Biochemist: The target is an archease domain-containing protein from the Parcubacteria group: MKDGYDITEGVRGFRLRVWGRDERELFSRALLGLAAVMRPDVAPSSGKAVRVRVHIRGDNWAETLLNFLRHAAFECEMQGAVFSAMDIIELGPNEIECELVGKTVERFEEEIDHIHCLSEGIRKTPERLEVELRAAVL

The starting design is a 73-residue minibinder: QEDELLKELNQLFDEFFDDFRKLFRKARKGGNKPLVELVYQVFKEYLNELWELYNEFNEDRNFDRRFDRRRRQ

Modelled complex:
């Protein structure tokens, strides 16, 4: 309800729980949560605008989400930016095509080493979709 | 089988992605800006080639399904 994600800090990483009414919301809120892990001071309002197109595939919804987040984190590193939003062009169980939208930053608070799913994929309840992820940091 | 081939390509991509991330970080740490840009460019080209392969594979399957007249035998 609040931001659609919840971050719990661990010793060598973060647990990221994400929820949304549909897959579009789930992916968008997962991206927002990843951005918050990398730069917790939330609003990089002072950087220059950056857009980068990505086209990611996966074997199912959960794998596509994981691959998407892994590539988004890599694009953050490559661009020197934090991407907290996106314009979705195509979204399905085996692909996402979008334009990541973000701003440059001078540094990251955390750099992502690995992301994996803690839950058994994306879970569906009558009210929402949920997923629990772990983001290991360097 | 072709489904298993696609699965192996996904696994190979995952290993490739990890290697590129490691190389990128090593180049960045060493201050080698041209190498950082090269690693990123190769990564993007690999993704493009992978998508071209998937598109060709899907076109072949769609073409085969349209071909009902295969007889004979």
């Amino acid at each position: 309800m609040k931001d659609g994600y919840d971050i719990t800090e661990g010793v060598r990483g973060f647990r990221l729980r994400v929820w949304g009414r549909d897959e579009r919301e789930l992916f968008s809120r997962a991206l927002l949560g990843l951005a918050a892990v990398m730069r917790p001071d939330v609003a990089p309002s002072s950087g220059k605008a950056v857009r980068v197109r990505v086209h990611i595939r996966g074997d199912n919804w959960a794998e596509t989400l994981l691959n998407f987040l892994r590539h988004a984190a890599f694009e953050c590193e490559m661009q020197g930016a934090v991407f907290s939003a996106m314009d979705i062009i195509e979204l399905g169980p085996n692909e996402i095509e979008c334009e990541l939208v973000g701003k440059t930053v001078e540094r990251f608070e955390e750099e992502i080493d690995h992301i994996h799913c803690l839950s058994e994929g994306i879970r569906k309840t009558p009210e929402r979709l949920e997923v629990e992820l772990r983001a290991a940091v360097l | 089988q072709e489904d298993e081939l696609l699965k192996e390509l996904n696994q190979l991509f995952d290993e490739f992605f990890d290697d590129f991330r490691k190389l990128f970080r090593k180049a960045r740490k060493g201050g080698n800006k041209p190498l950082v840009e090269l690693v990123y460019q190769v990564f993007k080209e690999y993704l493009n080639e992978l998508w071209e392969l998937y598109n060709e594979f899907n076109e072949d399957r769609n073409f085969d399904r349209r071909f009902d007249r295969r007889r004979r035998q």

Where do they meet?

Structural biologist: Two binder helices cover a target helix bearing Arg70, His71, Phe74 and Met78, and reach the neighbouring strands around Arg57 and Asp113. Every structure and outcome here is a computed prediction, not a measurement.

Biochemist: The first candidate puts glutamate in place of the binder's Asp14, tryptophan in place of Phe17, lysine in place of Leu38 and tyrosine in place of Phe43. What do the originals touch?

Structural biologist: Asp14 grazes target Asn67, and Leu38 has no lasting contact. Both phenylalanines rest on target His71 and Phe74, with Phe17 also meeting Arg70. Predicted affinity rises sharply, making this the baseline. The longer Glu14 forms a salt bridge with target Arg70, Trp17 hydrogen-bonds to that arginine's backbone, and Tyr43 to target His71. Lys38 stays clear. Adding polar bonds while keeping aromatic packing probably helps, though no single change can be credited.

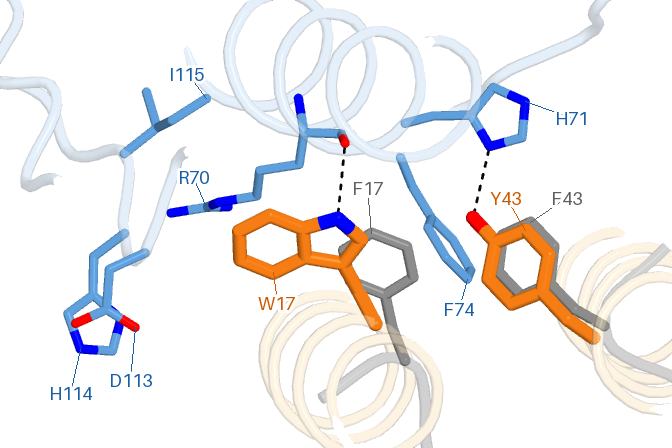
Tryptophan in place of Phe17 and tyrosine in place of Phe43 near target Arg70, His71 and Phe74, with old side chains gray, new ones orange and target residues blue. In every panel, a dashed line is a polar contact in that particular model; the discussion ignores those that don't recur across predictions.

Biochemist: What about tyrosine in place of Phe20?

Structural biologist: Phe20 lies against target Phe74. The modelled interface deteriorates badly, so the baseline stands. Tyr20 loses that contact, perhaps because its hydroxyl is hard to accommodate in nonpolar surroundings.

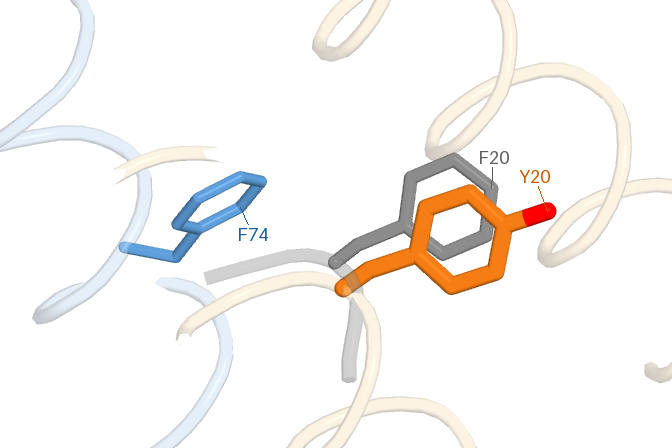
Tyrosine in place of Phe20, beside target Phe74.

Biochemist: And tyrosine in place of Lys44, with methionine in place of Trp51?

Structural biologist: Lys44 now only brushes target Glu75. Trp51 covers target Ile56 and Arg57 and hydrogen-bonds to the backbone of His55. Predicted affinity is much higher, and both changes are kept. Tyr44 hydrogen-bonds to target His71 and Glu75, while flexible Met51 retains the strand packing without the backbone bond. The tyrosine's new contacts are a plausible cause, but the pair's effects cannot be separated.

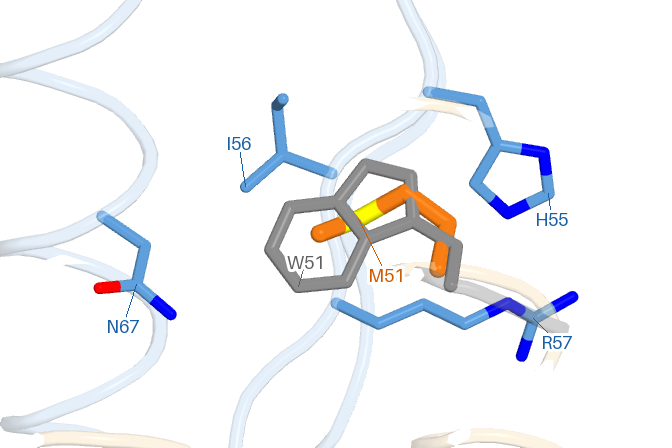
Methionine in place of Trp51, near target His55, Ile56 and Arg57.

Biochemist: What does alanine in place of Tyr40 do?

Structural biologist: Tyr40 leans on target Met78 and hydrogen-bonds to Gln79. The change is predicted to boost binding and joins the baseline. Ala40 hardly reaches the target, but the binder's Tyr44 leaves target His71 to settle against Glu75 and Met78. A small residue at 40 seems to make room for that ring, one helical turn away.

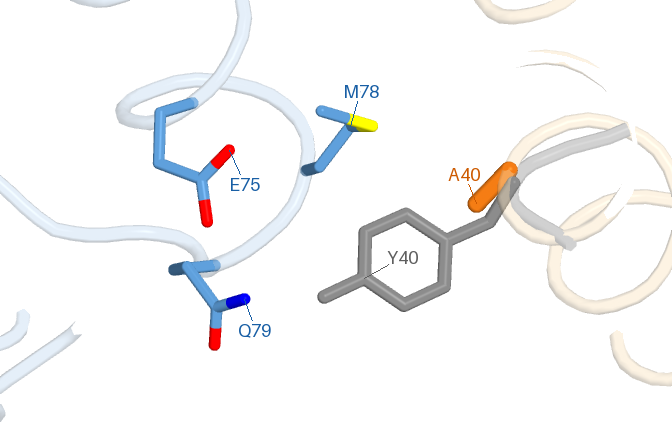
Alanine in place of Tyr40, near target Glu75, Met78 and Gln79.

Biochemist: Suppose we take lysine in place of Arg25 and histidine in place of Tyr54.

Structural biologist: Arg25 pairs with target Glu77 and hydrogen-bonds to the backbone of Ile112. Tyr54 lies over target Arg57 and Gly58 and hydrogen-bonds to Asn67. Predicted affinity falls steeply, and neither change stays. Lys25 forms salt bridges with target Glu77 and Glu111, and His54 keeps the packing, but both hydrogen bonds vanish. The shorter side chains may lack the reach, and either could be responsible.

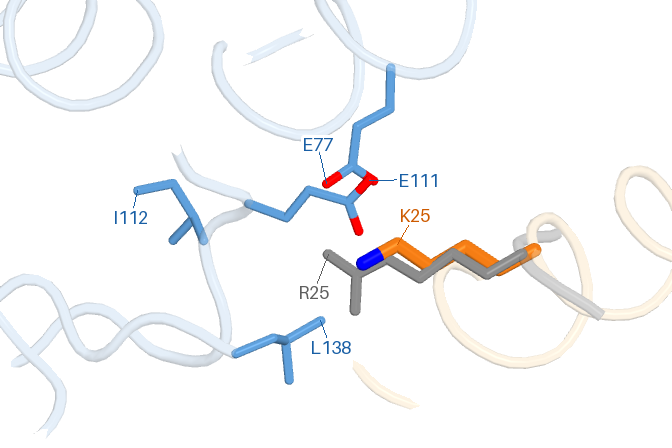
Lysine in place of Arg25, near target Glu77, Glu111 and Ile112.

Biochemist: How about glutamate in place of Val42?

Structural biologist: Val42 has no regular partner on the target. The change is predicted to be neutral and is not adopted. Glu42 finds no partner either, which probably explains it.

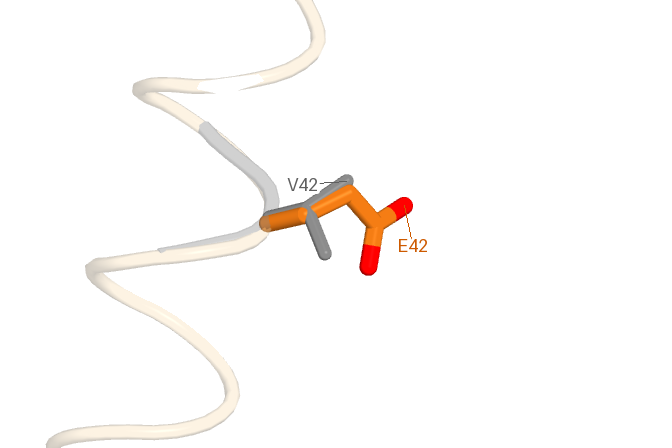
Glutamate in place of Val42, with no target residue close enough to draw.

Biochemist: Now consider glutamate in place of Arg21, valine in place of Phe24, tyrosine in place of Arg28 and arginine in place of Tyr43.

Structural biologist: Arg21, Phe24 and Tyr43 surround target Phe74, and the two rings also meet Met78. Arg21 bonds to the target backbone at Ile112 and Asp113, Tyr43 bonds to His71, and Arg28 pairs with Glu111. The combination is predicted to be strongly deleterious and is dropped. No reliable binding arrangement emerges, so the new contacts are unknown. Losing aromatic cover while bringing glutamate toward an acidic patch could plausibly explain it.

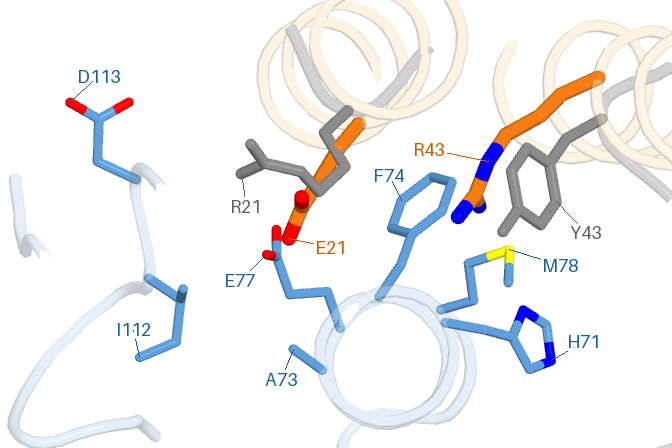
Arginine in place of Tyr43 and glutamate in place of Arg21, overlaid on the earlier pose near target His71, Phe74, Glu77 and Asp113.

Biochemist: What happens with tryptophan in place of Arg65?

Structural biologist: Arg65 sits away from the interface. Predicted affinity is essentially unchanged, so arginine stays. Trp65 also misses the target, presumably leaving its large ring nothing to cover.

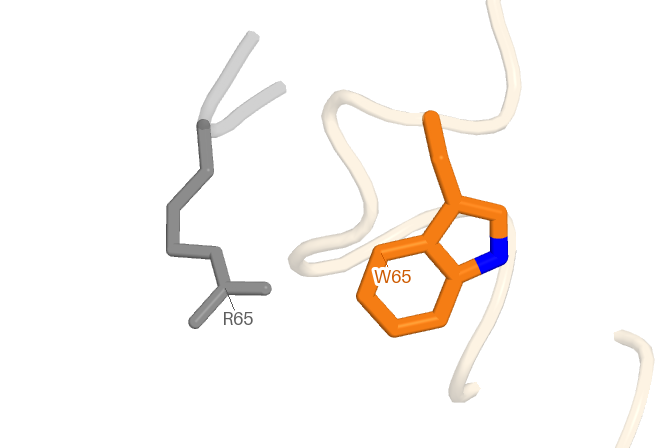
Tryptophan in place of Arg65, with the old binder overlaid on the new pose and no target residue close enough to draw.

Biochemist: And tyrosine in place of Phe20 on the current baseline?

Structural biologist: Here Phe20 only skims target Phe74. The change is predicted to diminish binding greatly and is rejected. Tyr20 skims it too, but the binder shifts, and its Leu6, Asn10 and Phe13 lose their packing on target Asp59, Glu63 and Asn67. The hydroxyl may disturb how the helices sit, though its direct contacts do not explain the loss.

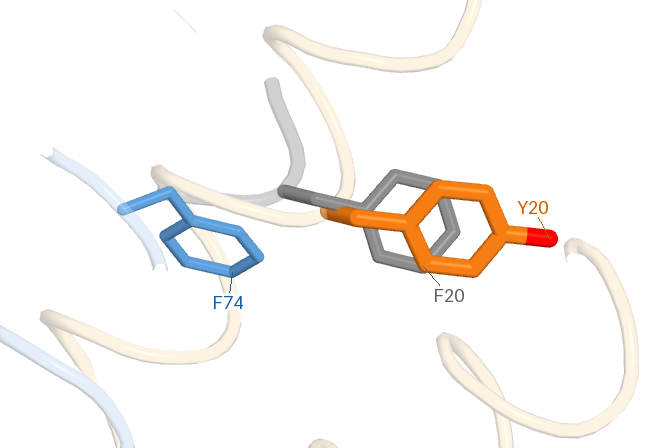
Tyrosine in place of Phe20, with target Phe74.

Biochemist: What of tryptophan in place of Ala40?

Structural biologist: Ala40 just brushes target Met78. Predicted affinity is lower, so alanine remains. Trp40 contacts target Met78 and Gln79, but the binder's Tyr44 loses its packing on target Glu75. As with tyrosine here, bulk appears to crowd a useful neighbour.

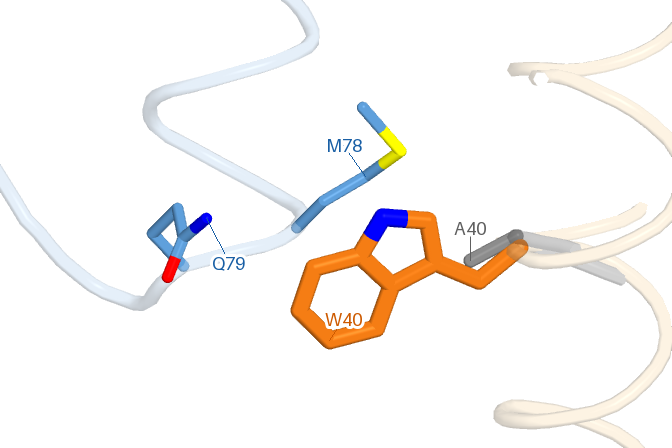
Tryptophan in place of Ala40, beside target Met78 and Gln79.

Biochemist: Does serine in place of Arg21 matter?

Structural biologist: Arg21 touches target Phe74 and hydrogen-bonds to the backbone of Ile112 and Asp113. Predicted affinity holds level, as does the baseline. Ser21 still meets Phe74 but loses those bonds. The binder's Trp17, Phe20 and Arg25 gain packing nearby, which may compensate.

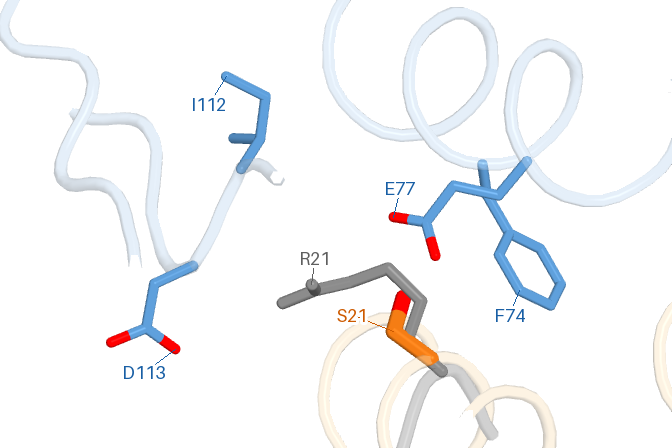
Serine in place of Arg21, near target Phe74, Ile112 and Asp113.

Biochemist: And arginine in place of Tyr54?

Structural biologist: Tyr54 spans target Arg57 and Gly58, with a hydrogen bond to Asn67. The modelled interface deteriorates severely, and tyrosine stays. Arg54 brings positive charge beside target Arg57, the Asn67 bond disappears and the binder shifts. Repulsion probably contributes, and the histidine variant lacks that same bond.

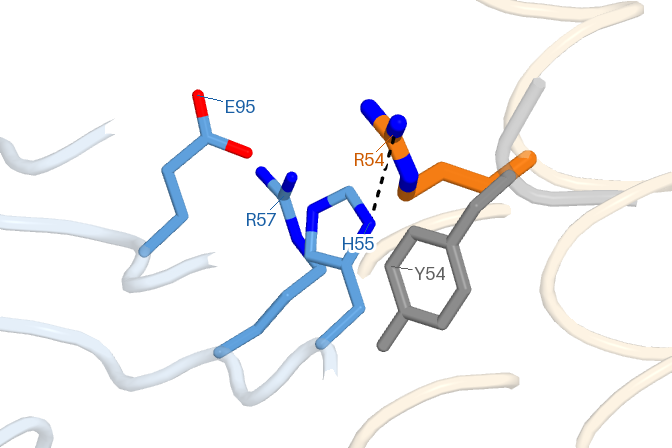
Arginine in place of Tyr54 near target His55 and Arg57, with the old binder overlaid on the new pose.

Biochemist: Another candidate combines aspartate in place of Glu14, tyrosine in place of Phe20, methionine in place of Leu47 and isoleucine in place of Asn58.

Structural biologist: Glu14 pairs with target Arg70, Phe20 grazes Phe74, and Leu47 contacts Ile56 and His71. Asn58 touches target Asn94 and bonds to the backbone of Gly58. Predicted affinity is far lower, and all are discarded. Asp14 loses target Arg70, Met47 loses Ile56, and Ile58 merely brushes Arg57. Tyr20 does rest on target Phe74, but its poor showing alone makes it a likely contributor.

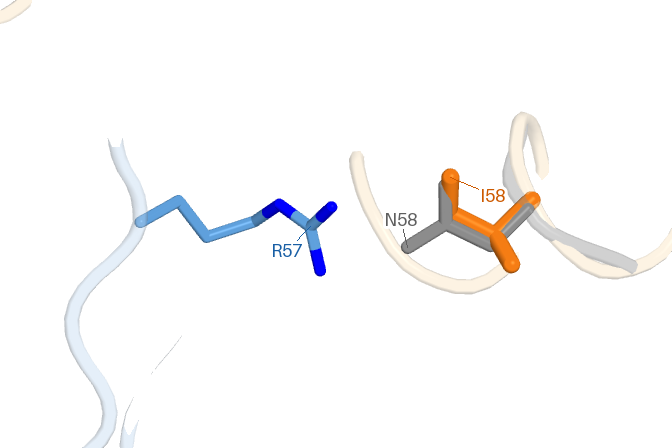
Isoleucine in place of Asn58 near target Arg57, with the old binder overlaid on the new pose.

Biochemist: What about isoleucine in place of Asn58 by itself?

Structural biologist: Asn58 has that backbone bond to target Gly58 and its contact with Asn94. The change is predicted to be neutral and is not kept. Ile58 retains only the Asn94 contact, suggesting the bond is dispensable.

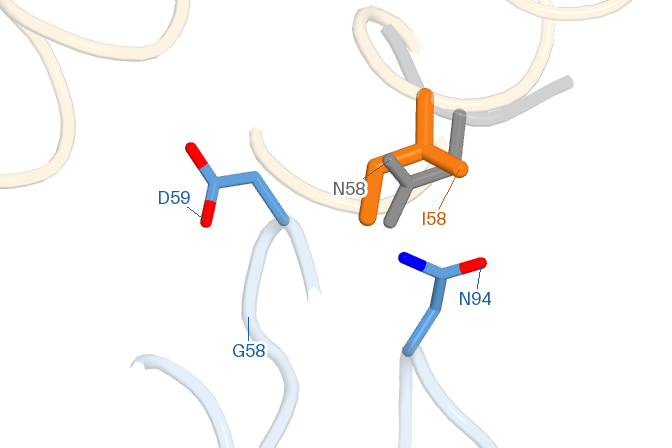
Isoleucine in place of Asn58, near target Gly58, Asp59 and Asn94.

Biochemist: And threonine in place of Asn58?

Structural biologist: Starting from the same contacts with target Gly58 and Asn94, predicted affinity scarcely moves, so asparagine stays. Thr58 also touches Asn94 without the bond. This edge seems to accept polar and nonpolar side chains alike.

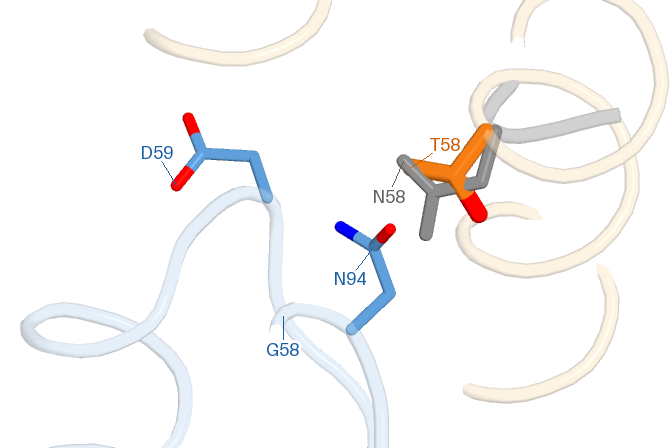
Threonine in place of Asn58, near target Gly58, Asp59 and Asn94.

Biochemist: How does lysine in place of Arg21 fare?

Structural biologist: Arg21 links target Phe74 with the Ile112 and Asp113 backbone. The modelled interface is about as good, leaving the baseline alone. Lys21 keeps the Phe74 contact and the Asp113 bond. Together with serine, this suggests arginine is not essential.

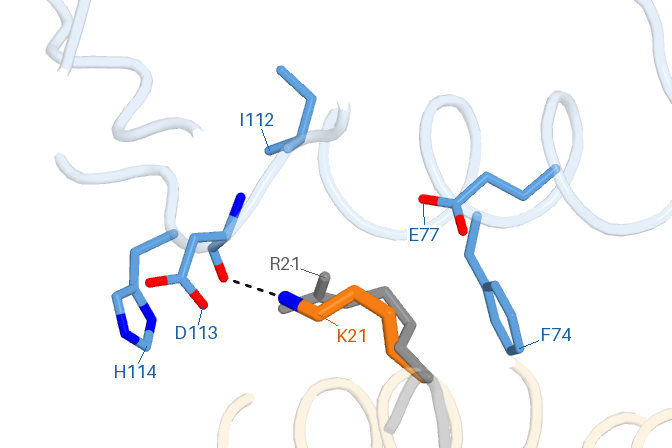
Lysine in place of Arg21, near target Phe74, Ile112 and Asp113.

Biochemist: Take serine in place of Gln1, alanine in place of Phe13, tyrosine in place of Glu14 and serine in place of Arg21.

Structural biologist: Gln1 is free of the target, Phe13 rests on target Asn67 and Arg70, Glu14 pairs with Arg70, and Arg21 has the contacts just described. Predicted affinity is similar, and nothing carries forward. Ser1 remains free, Ala13 gives up most of the packing, and Ser21 keeps only target Phe74. Tyr14 spreads over target Arg70, His114 and His116 and hydrogen-bonds to His114, possibly offsetting the losses.

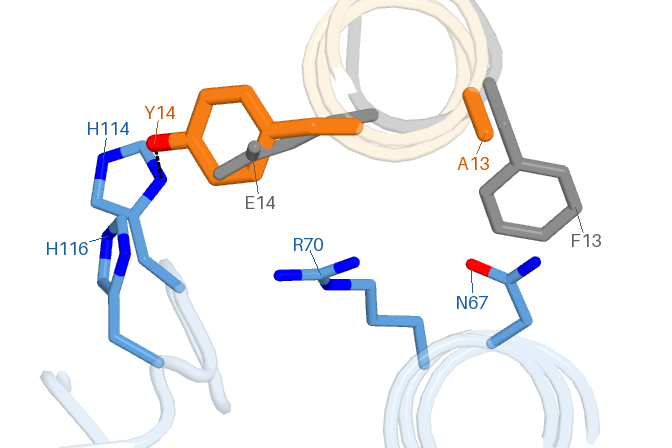
Tyrosine in place of Glu14 and alanine in place of Phe13, near target Asn67, Arg70, His114 and His116.

Biochemist: What about arginine in place of Glu14?

Structural biologist: Glu14 lies against target Arg70 and forms a salt bridge with it. The reversal is predicted to leave binding much the same, so glutamate stays. Arg14 still packs there despite the like charge, suggesting that reach matters more than charge.

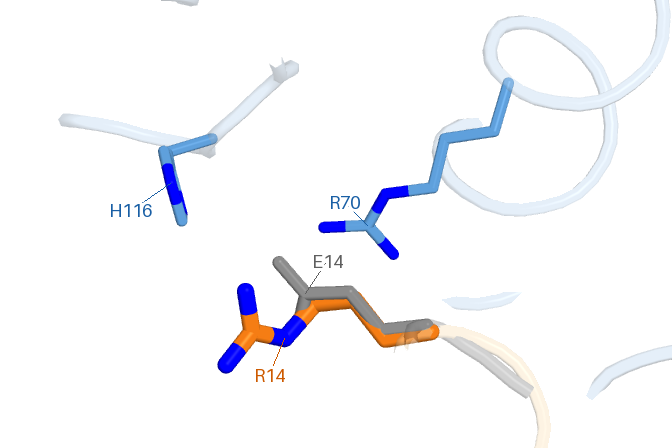
Arginine in place of Glu14, near target Arg70 and His116.

Biochemist: Which design comes out best overall?

Structural biologist: The fourth candidate, carrying Glu14, Trp17, Lys38, Ala40, Tyr43, Tyr44 and Met51, has a confidently modelled interface and far higher predicted affinity than the start.

Its sequence is: QEDELLKELNQLFEEFWDDFRKLFRKARKGGNKPLVEKVAQVYYEYLNELMELYNEFNEDRNFDRRFDRRRRQ

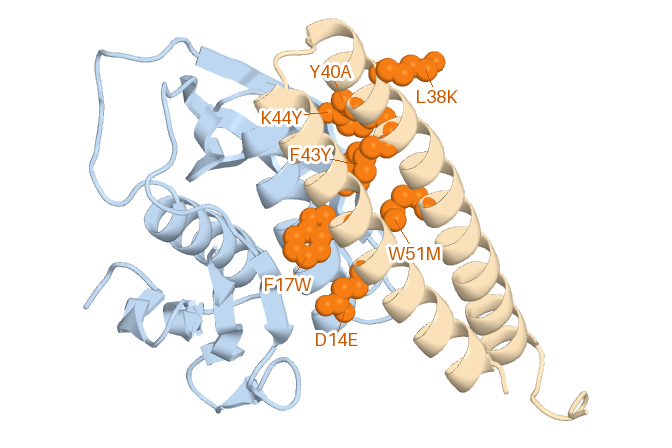
The final complex, with the target pale blue, the binder pale orange and side chains that differ from the start as orange spheres.

Biochemist: So what does this target want from a binder?

Structural biologist: The predictions favor aromatic cover of the target helix from Arg70 to Met78, supplied by the binder's Trp17, Phe24, Tyr43 and Tyr44. The tryptophan and tyrosines also hydrogen-bond to target Arg70, His71 and Glu75. Nonpolar Leu47 and Met51 cover target Ile56, Tyr54 links target Arg57 to Asn67, and Arg25 and Arg28 meet the target's acidic Glu77 and Glu111. Several of these preferences rest on grouped changes and so are less certain.

The predictions also favor phenylalanine at binder position 20 and a small residue at 40, with some latitude at 14, 21, 42, 58 and 65. They argue against tyrosine at 20, a large ring at 40, positive charge at 54, and stripping the aromatic cover from target Phe74 and Met78.